Substitutions in a minibinder against a bacterial ChaB family protein

The starting design was an 87-residue helical minibinder that sat against a bacterial ChaB family protein mainly through its fourth helix. Every structure and effect on binding described here is a computational prediction, not an experimental measurement.

Target sequence: MPYQDIQDLPDNVKNHLPKHASEIFLAAFNSAIEEYDEEETAFKVAWAAVKRDYEKGEDDNWHPKPD

Starting design: MLTAEIESFFGIVVKMMGDPKVAALYEEFKAAGNDPKKQIKVLSKAVKLLEKKEKAKKGADDYDMPISMFQYAIDRFKKMAKALAAQ

This is the structural model for those sequences.
Amino acid sequence: MPYQDIQDLPDNVKNHLPKHASEIFLAAFNSAIEEYDEEETAFKVAWAAVKRDYEKGEDDNWHPKPD
Amino acid sequence: MLTAEIESFFGIVVKMMGDPKVAALYEEFKAAGNDPKKQIKVLSKAVKLLEKKEKAKKGADDYDMPISMFQYAIDRFKKMAKALAAQ
């Protein structure tokens, strides 16, 4: 089922991703639900989309990749 | 109507988790026969089970995805139990 807003995302997403990364997550998740209609796949796709440009720091918060 | 929505979502969670304990709670939910008190009790059991599984996943390198899945299911089960209690 799609998410309406960043505010509705799981706590580990909205508490640890910067706003732009959370927007990427939301868009990728909802697009994947529309395409595959399978929640596990949508979470995998959404995290993969975030990981393209962001990396997890030692504080468990996500930061843009260098480069 | 609410029961049907919850049953449909519960089936999604069973598929997503692939866990026999979650499947057993789904059968218990279906057996509750539109009794909100029994339905809330089953949802509470499901929340507790998923919270335990979420805690057990802590510390793995790839735990962000499974944690998100557990939190998704937990949040919706809590909201559904609240909705049943309010009707």
């Amino acid at each position: 089922m799609p998410y309406q807003d960043i505010q509705d995302l799981p706590d580990n997403v909205k508490n640890h991703l910067p706003k732009h990364a959370s927007e990427i997550f939301l868009a990728a998740f909802n697009s994947a639900i529309e395409e595959y209609d399978e929640e596990e796949t949508a979470f995998k796709v959404a995290w993969a989309a975030v990981k393209r440009d962001y990396e997890k720091g030692e504080d468990d918060n996500w930061h843009p990749k260098p480069d | 109507m609410l029961t049907a929505e919850i049953e449909s979502f519960f089936g999604i969670v069973v598929k997503m988790m692939g866990d026999p304990k979650v499947a057993a709670l789904y059968e218990e939910f279906k057996a509750a026969g539109n009794d909100p008190k029994k339905q809330i009790k089953v949802l509470s059991k499901a929340v507790k089970l998923l919270e335990k599984k979420e805690k057990a996943k802590k510390g793995a390198d790839d735990y962000d995805m499974p944690i998100s899945m557990f939190q998704y299911a937990i949040d919706r089960f809590k909201k559904m139990a609240k909705a049943l209690a309010a009707q």

On binder helix 4, M65, S68, M69 and Y72 gathered around target F43, while D64, M65 and S68 met target W47. Binder D64, I67, S68 and Q71 contacted target N12. Binder D62 and D64 formed salt bridges with target K51 and K56, respectively, and I12 on binder helix 1 rested against target E39. Each trial made substitutions in the best binder so far, called the reference, which at first was the starting design.

1. D62E/M69I ranked far worse than the reference. Binder D62 had reached from a loop to target K51, and M69 had lain against target E40 and F43. Glutamate keeps the charge but is longer, while isoleucine is shorter and more branched than methionine. Either could have spoiled the fit, but the variant could not be placed reliably on the target.

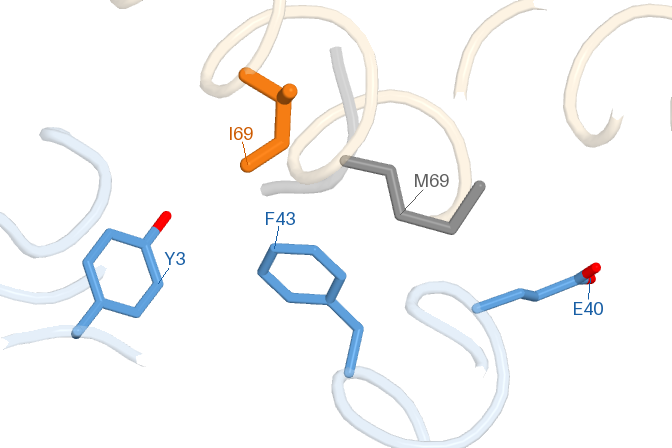
M69I overlaid on the reference pose, with the old side chain in gray, the new one in orange and target Y3, E40 and F43 in blue. Here and below, any dashes link polar atoms that lie close in one sampled model; the description keeps to bonds found in a majority of the models.

2. K15R/M69Y was strongly disfavored by the calculation. K15, on binder helix 1, had only grazed target E38, and arginine preserved its charge. A rigid tyrosine in place of the flexible methionine beside target F43 therefore seemed the likelier cause, although there was no dependable model of the complex to confirm it.

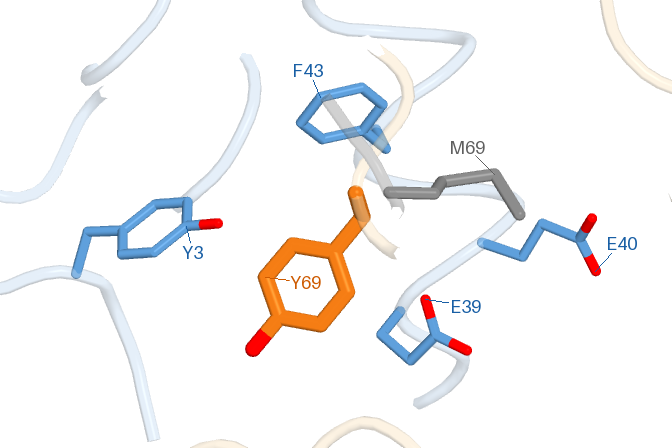
M69Y with target Y3, E39, E40 and F43.

3. With K15E/Y72Q, predicted binding was much weaker. The ring of binder Y72 had packed against target Y3, E39 and F43, a surface that glutamine would probably cover less well. K15E also put a negative charge near target E38. The variant's position was uncertain, and the two effects could not be separated.

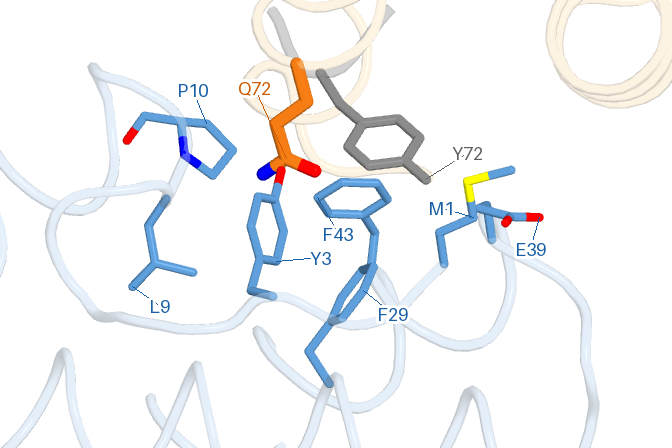
Y72Q overlaid on the reference pose, with target residues including Y3, E39 and F43.

4. I67A/R76F ranked far below the reference. On binder helix 4, I67 had leaned on target N12, and R76 had made only marginal contact with target M1. Alanine removed most of a packing side chain, and phenylalanine replaced a charge with a nonpolar ring. No reliable arrangement emerged to show which mattered more.

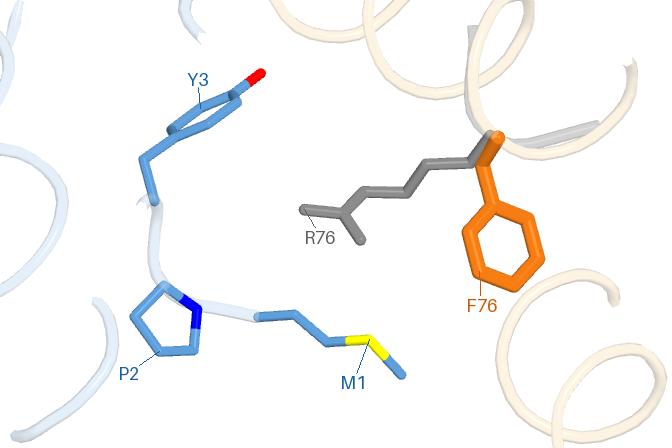
R76F overlaid on the reference pose, beside target M1, P2 and Y3.

5. D62Y/Y72L was predicted to weaken binding greatly. The binder gave up both the carboxylate that had paired with target K51 and the aromatic ring next to target F43. Either loss was a plausible cause, but the new contacts could not be modelled with confidence.

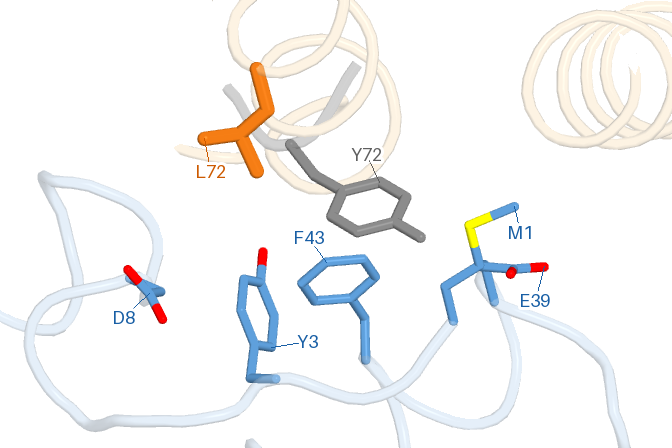
Y72L overlaid on the reference pose, with target residues including Y3, E39 and F43.

6. Y63F/I67V was heavily disfavored. Binder Y63 had just brushed target K56, while I67 had packed against target N12. The substitutions removed only a hydroxyl and a methylene group, yet left no well-defined complex. The earlier contacts did not explain so large an effect.

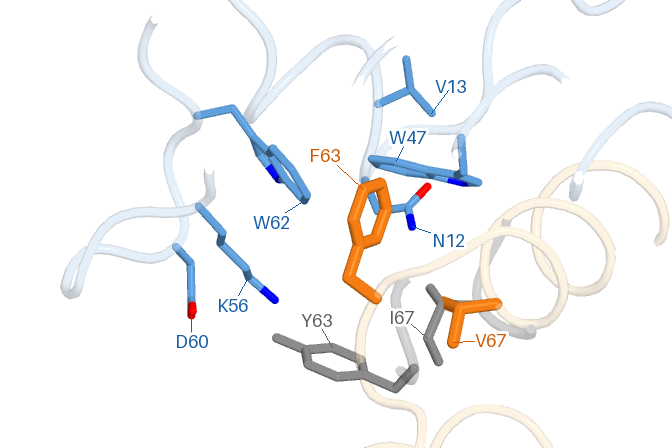
Y63F/I67V overlaid on the reference pose, with target residues including N12, W47 and K56.

7. E5M/I12R ranked better and became the reference. On binder helix 1, I12 had offered only a nonpolar contact to target E39, whereas R12 formed a salt bridge with target E40. Binder position 5 went from no stable contact to a glancing one with target E39. Elsewhere, binder D64 switched its salt bridge from target K56 to K51 and gained packing on target W62. A positive charge facing the acidic patch was the likelier source of the gain, though R12 was not tested alone.

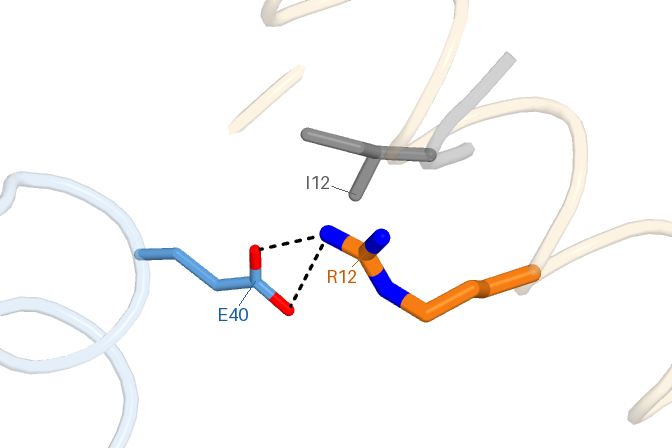
I12R with target E40, the earlier binder overlaid on the new pose.

8. F9Y/M69R ranked far worse than the new reference. Binder F9 had rested on target E40, and M69 on target E39, E40 and F43; the variant had no trustworthy placement. Despite the nearby acids, arginine fared as poorly as isoleucine and tyrosine had at binder position 69. This suggested a need for a flexible, nonpolar chain there, although each replacement came with a second substitution.

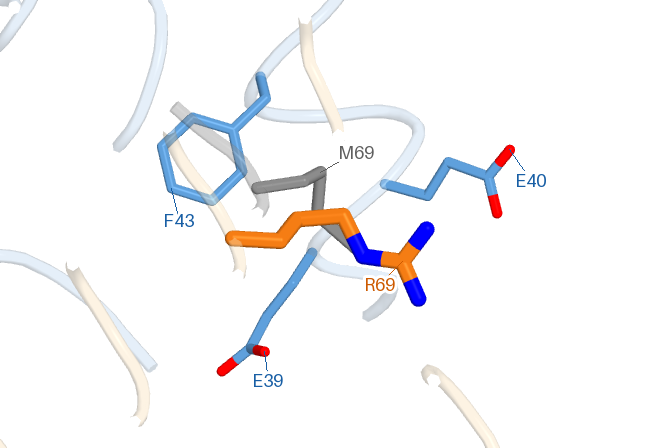
M69R with target E39, E40 and F43.

9. D64N/Q71V was expected to be a weaker binder. Binder D64 had made backbone hydrogen bonds to target N12 and W47, packed on W47, K51 and W62, and formed a salt bridge with K51. Neutral N64 kept only the packing on target W47. Binder V71 retained the contact of Q71 with target P10 and added one with N12, so the visible losses pointed to position 64.

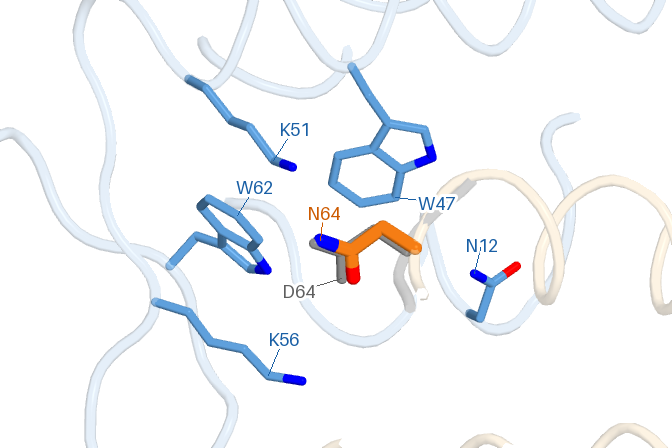
D64N with target N12, W47, K51, K56 and W62.

10. D64K/S68W was strongly disfavored by the calculation. Binder S68 had sat against target F43 and hydrogen-bonded to target N12 and W47, in a space probably too tight for tryptophan. Lysine at binder position 64 reversed the charge facing target K51. Both explanations remained inferences, since the variant's docking was unresolved.

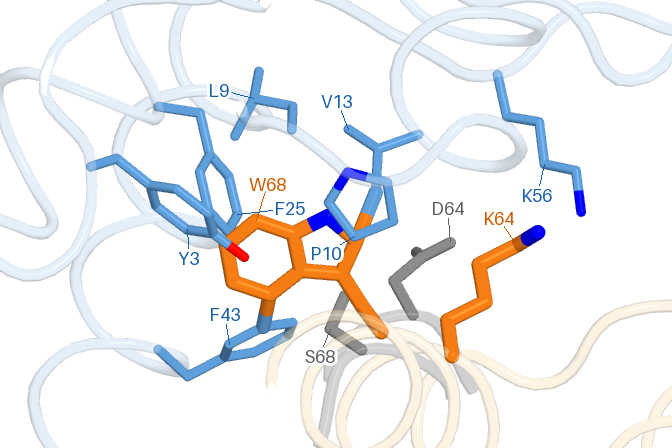
D64K/S68W with target residues including P10, V13, F25, F43 and K56.

11. For E54K/M65E, predicted binding was far weaker. Binder M65 had spanned target E40, F43 and K44, but E65 touched only K44, as might be expected of a carboxylate beside an acid and an aromatic ring. On binder helix 3, E54 had paired with target K56; K54 instead lay close to that like charge and paired with target D60. Binder D62 and D64 also lost their salt bridges to target K51, while binder D61 gained one. Either substitution could have contributed.

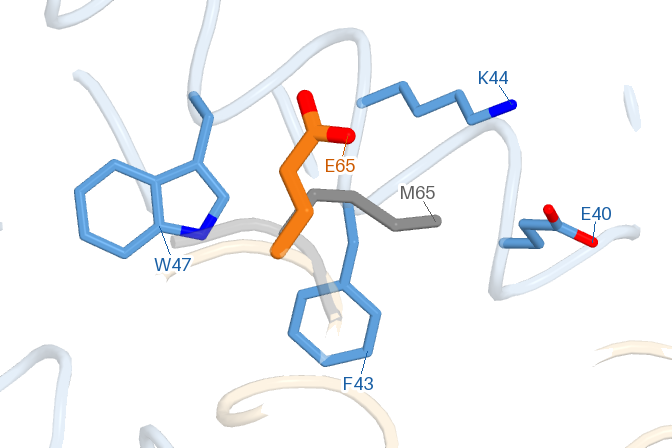
M65E with target E40, F43, K44 and W47.

12. Q71M/Y72G ranked worse. Binder Y72 had hydrogen-bonded to target E39 and packed on E39 and F43, whereas glycine only skimmed target Y3 and P10. Binder S68 also lost its hydrogen bond to target N12. Binder M71 extended its position's packing from target P10 to D11 and N12, and binder R76 paired with target E39. These gains apparently did not offset losing the ring, and glycine may also have loosened the helix.

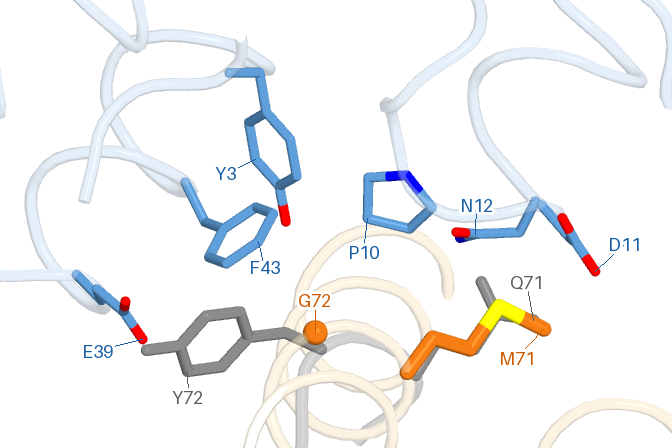
Q71M/Y72G with target Y3, P10, D11, N12, E39 and F43.

13. K58H/I67S was predicted to weaken binding. Binder loop position 58 had no lasting target contact before or after, while S67 scarcely reached target N12, where I67 had packed. Binder R12 moved from target E40 to D37 and E39, binder F9 left target E40, and the salt bridge from binder E54 to target K56 disappeared. The smaller side chain at 67 may have let the binder shift.

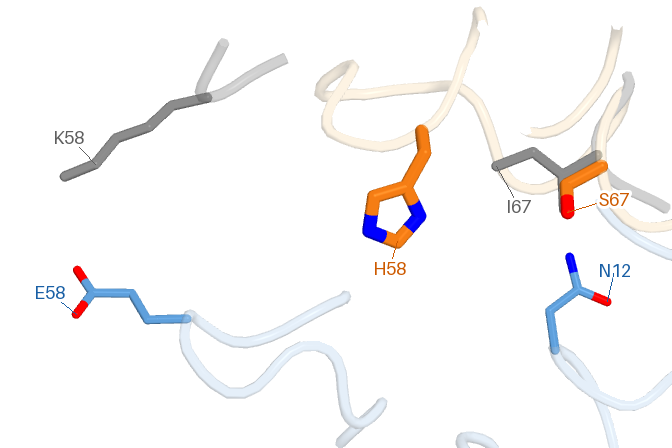
K58H/I67S with target N12 and E58.

14. D64M/S68M was disfavored by the calculation. Binder M68 reached a broad nonpolar patch of target P10, V13, F25, F43 and W47, but lacked the serine's hydrogen bonds to target N12 and W47. Binder M64 kept the backbone hydrogen bond to target N12, while losing the one to W47 and the salt bridge with K51. Binder D62 also parted from target K51. The added nonpolar contact seemed a poor exchange for these polar interactions.

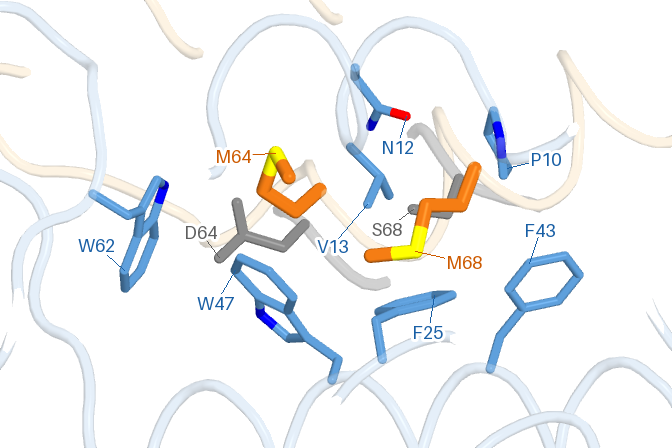
D64M/S68M with target P10, N12, V13, F25, F43, W47 and W62.

15. V13Y/I67A was expected to be a much weaker binder. Position 13 on binder helix 1 made no consistent target contact as either residue, and binder A67 hardly met target N12. As in trial 13, binder F9 and R12 left target E40, and binder E54 lost target K56. The repeated pattern suggested that I67 helped seat the binder, although the bulky tyrosine could also have disturbed the binder's own packing.

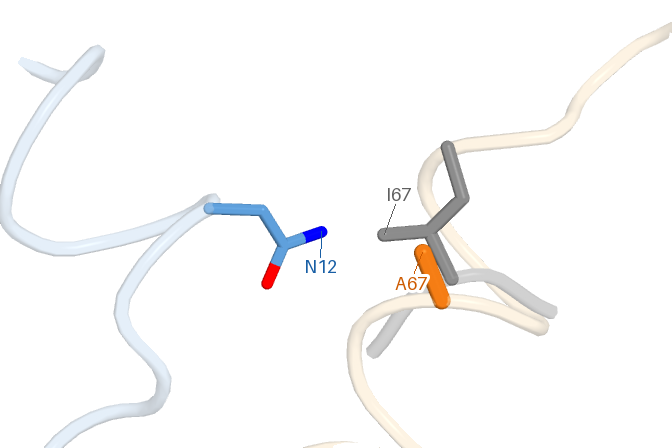
I67A with target N12.

16. A4D/V13Q ranked better and was carried forward. Neither position on binder helix 1 held a stable contact with the target before or after. Binder S68 gained packing on target P10, and binder D64 lost its contact with target W62. These small changes did not explain the improvement, which may have been indirect.

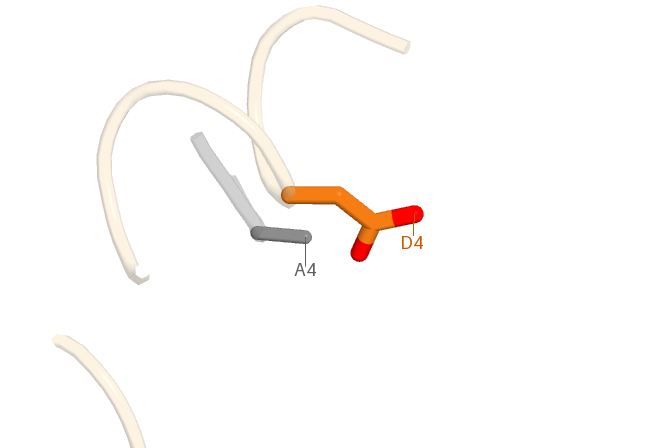
A4D, with no target residue near enough to be drawn.

The best design overall came from trial 16 and carried A4D/E5M/I12R/V13Q. It ranked far better than the start, and its interface was predicted with confidence.

Final design: MLTDMIESFFGRQVKMMGDPKVAALYEEFKAAGNDPKKQIKVLSKAVKLLEKKEKAKKGADDYDMPISMFQYAIDRFKKMAKALAAQ

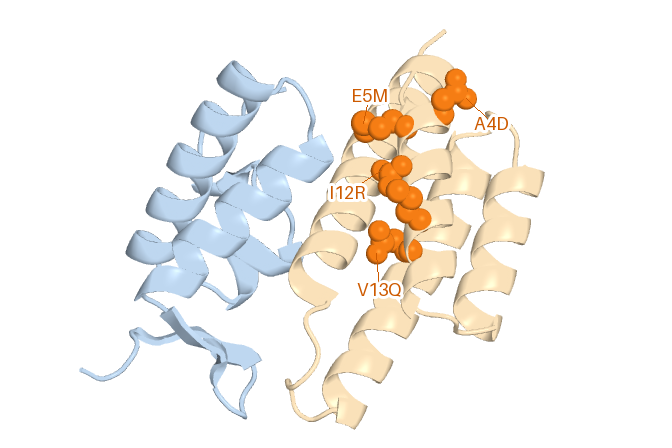
The final complex, with the target in pale blue, the binder in pale orange and the side chains that differ from the start as orange spheres.

Against this target, the predictions favored keeping binder helix 4 as the main contact surface. Around target F43, that meant flexible, nonpolar M65 and M69 and aromatic Y72 on the binder. At target N12, it meant a full-sized I67 for packing and a small S68 that also hydrogen-bonded to target W47, with binder Q71 bonding to the backbone of target D11 and N12. Around this core, the calculation favored complementary charges: binder D62 and D64 facing target K51, binder E54 facing target K56, and binder R12, alongside F9, facing target E40.

The predictions disfavored variants that shortened binder I67, removed the ring of Y72, enlarged S68, replaced M65 or M69, or took away the acids facing the target's lysines. Even conservative changes in and beside helix 4 ranked poorly, and both gains came from helix 1. Because every trial paired two substitutions, the preference at any single position remained an inference.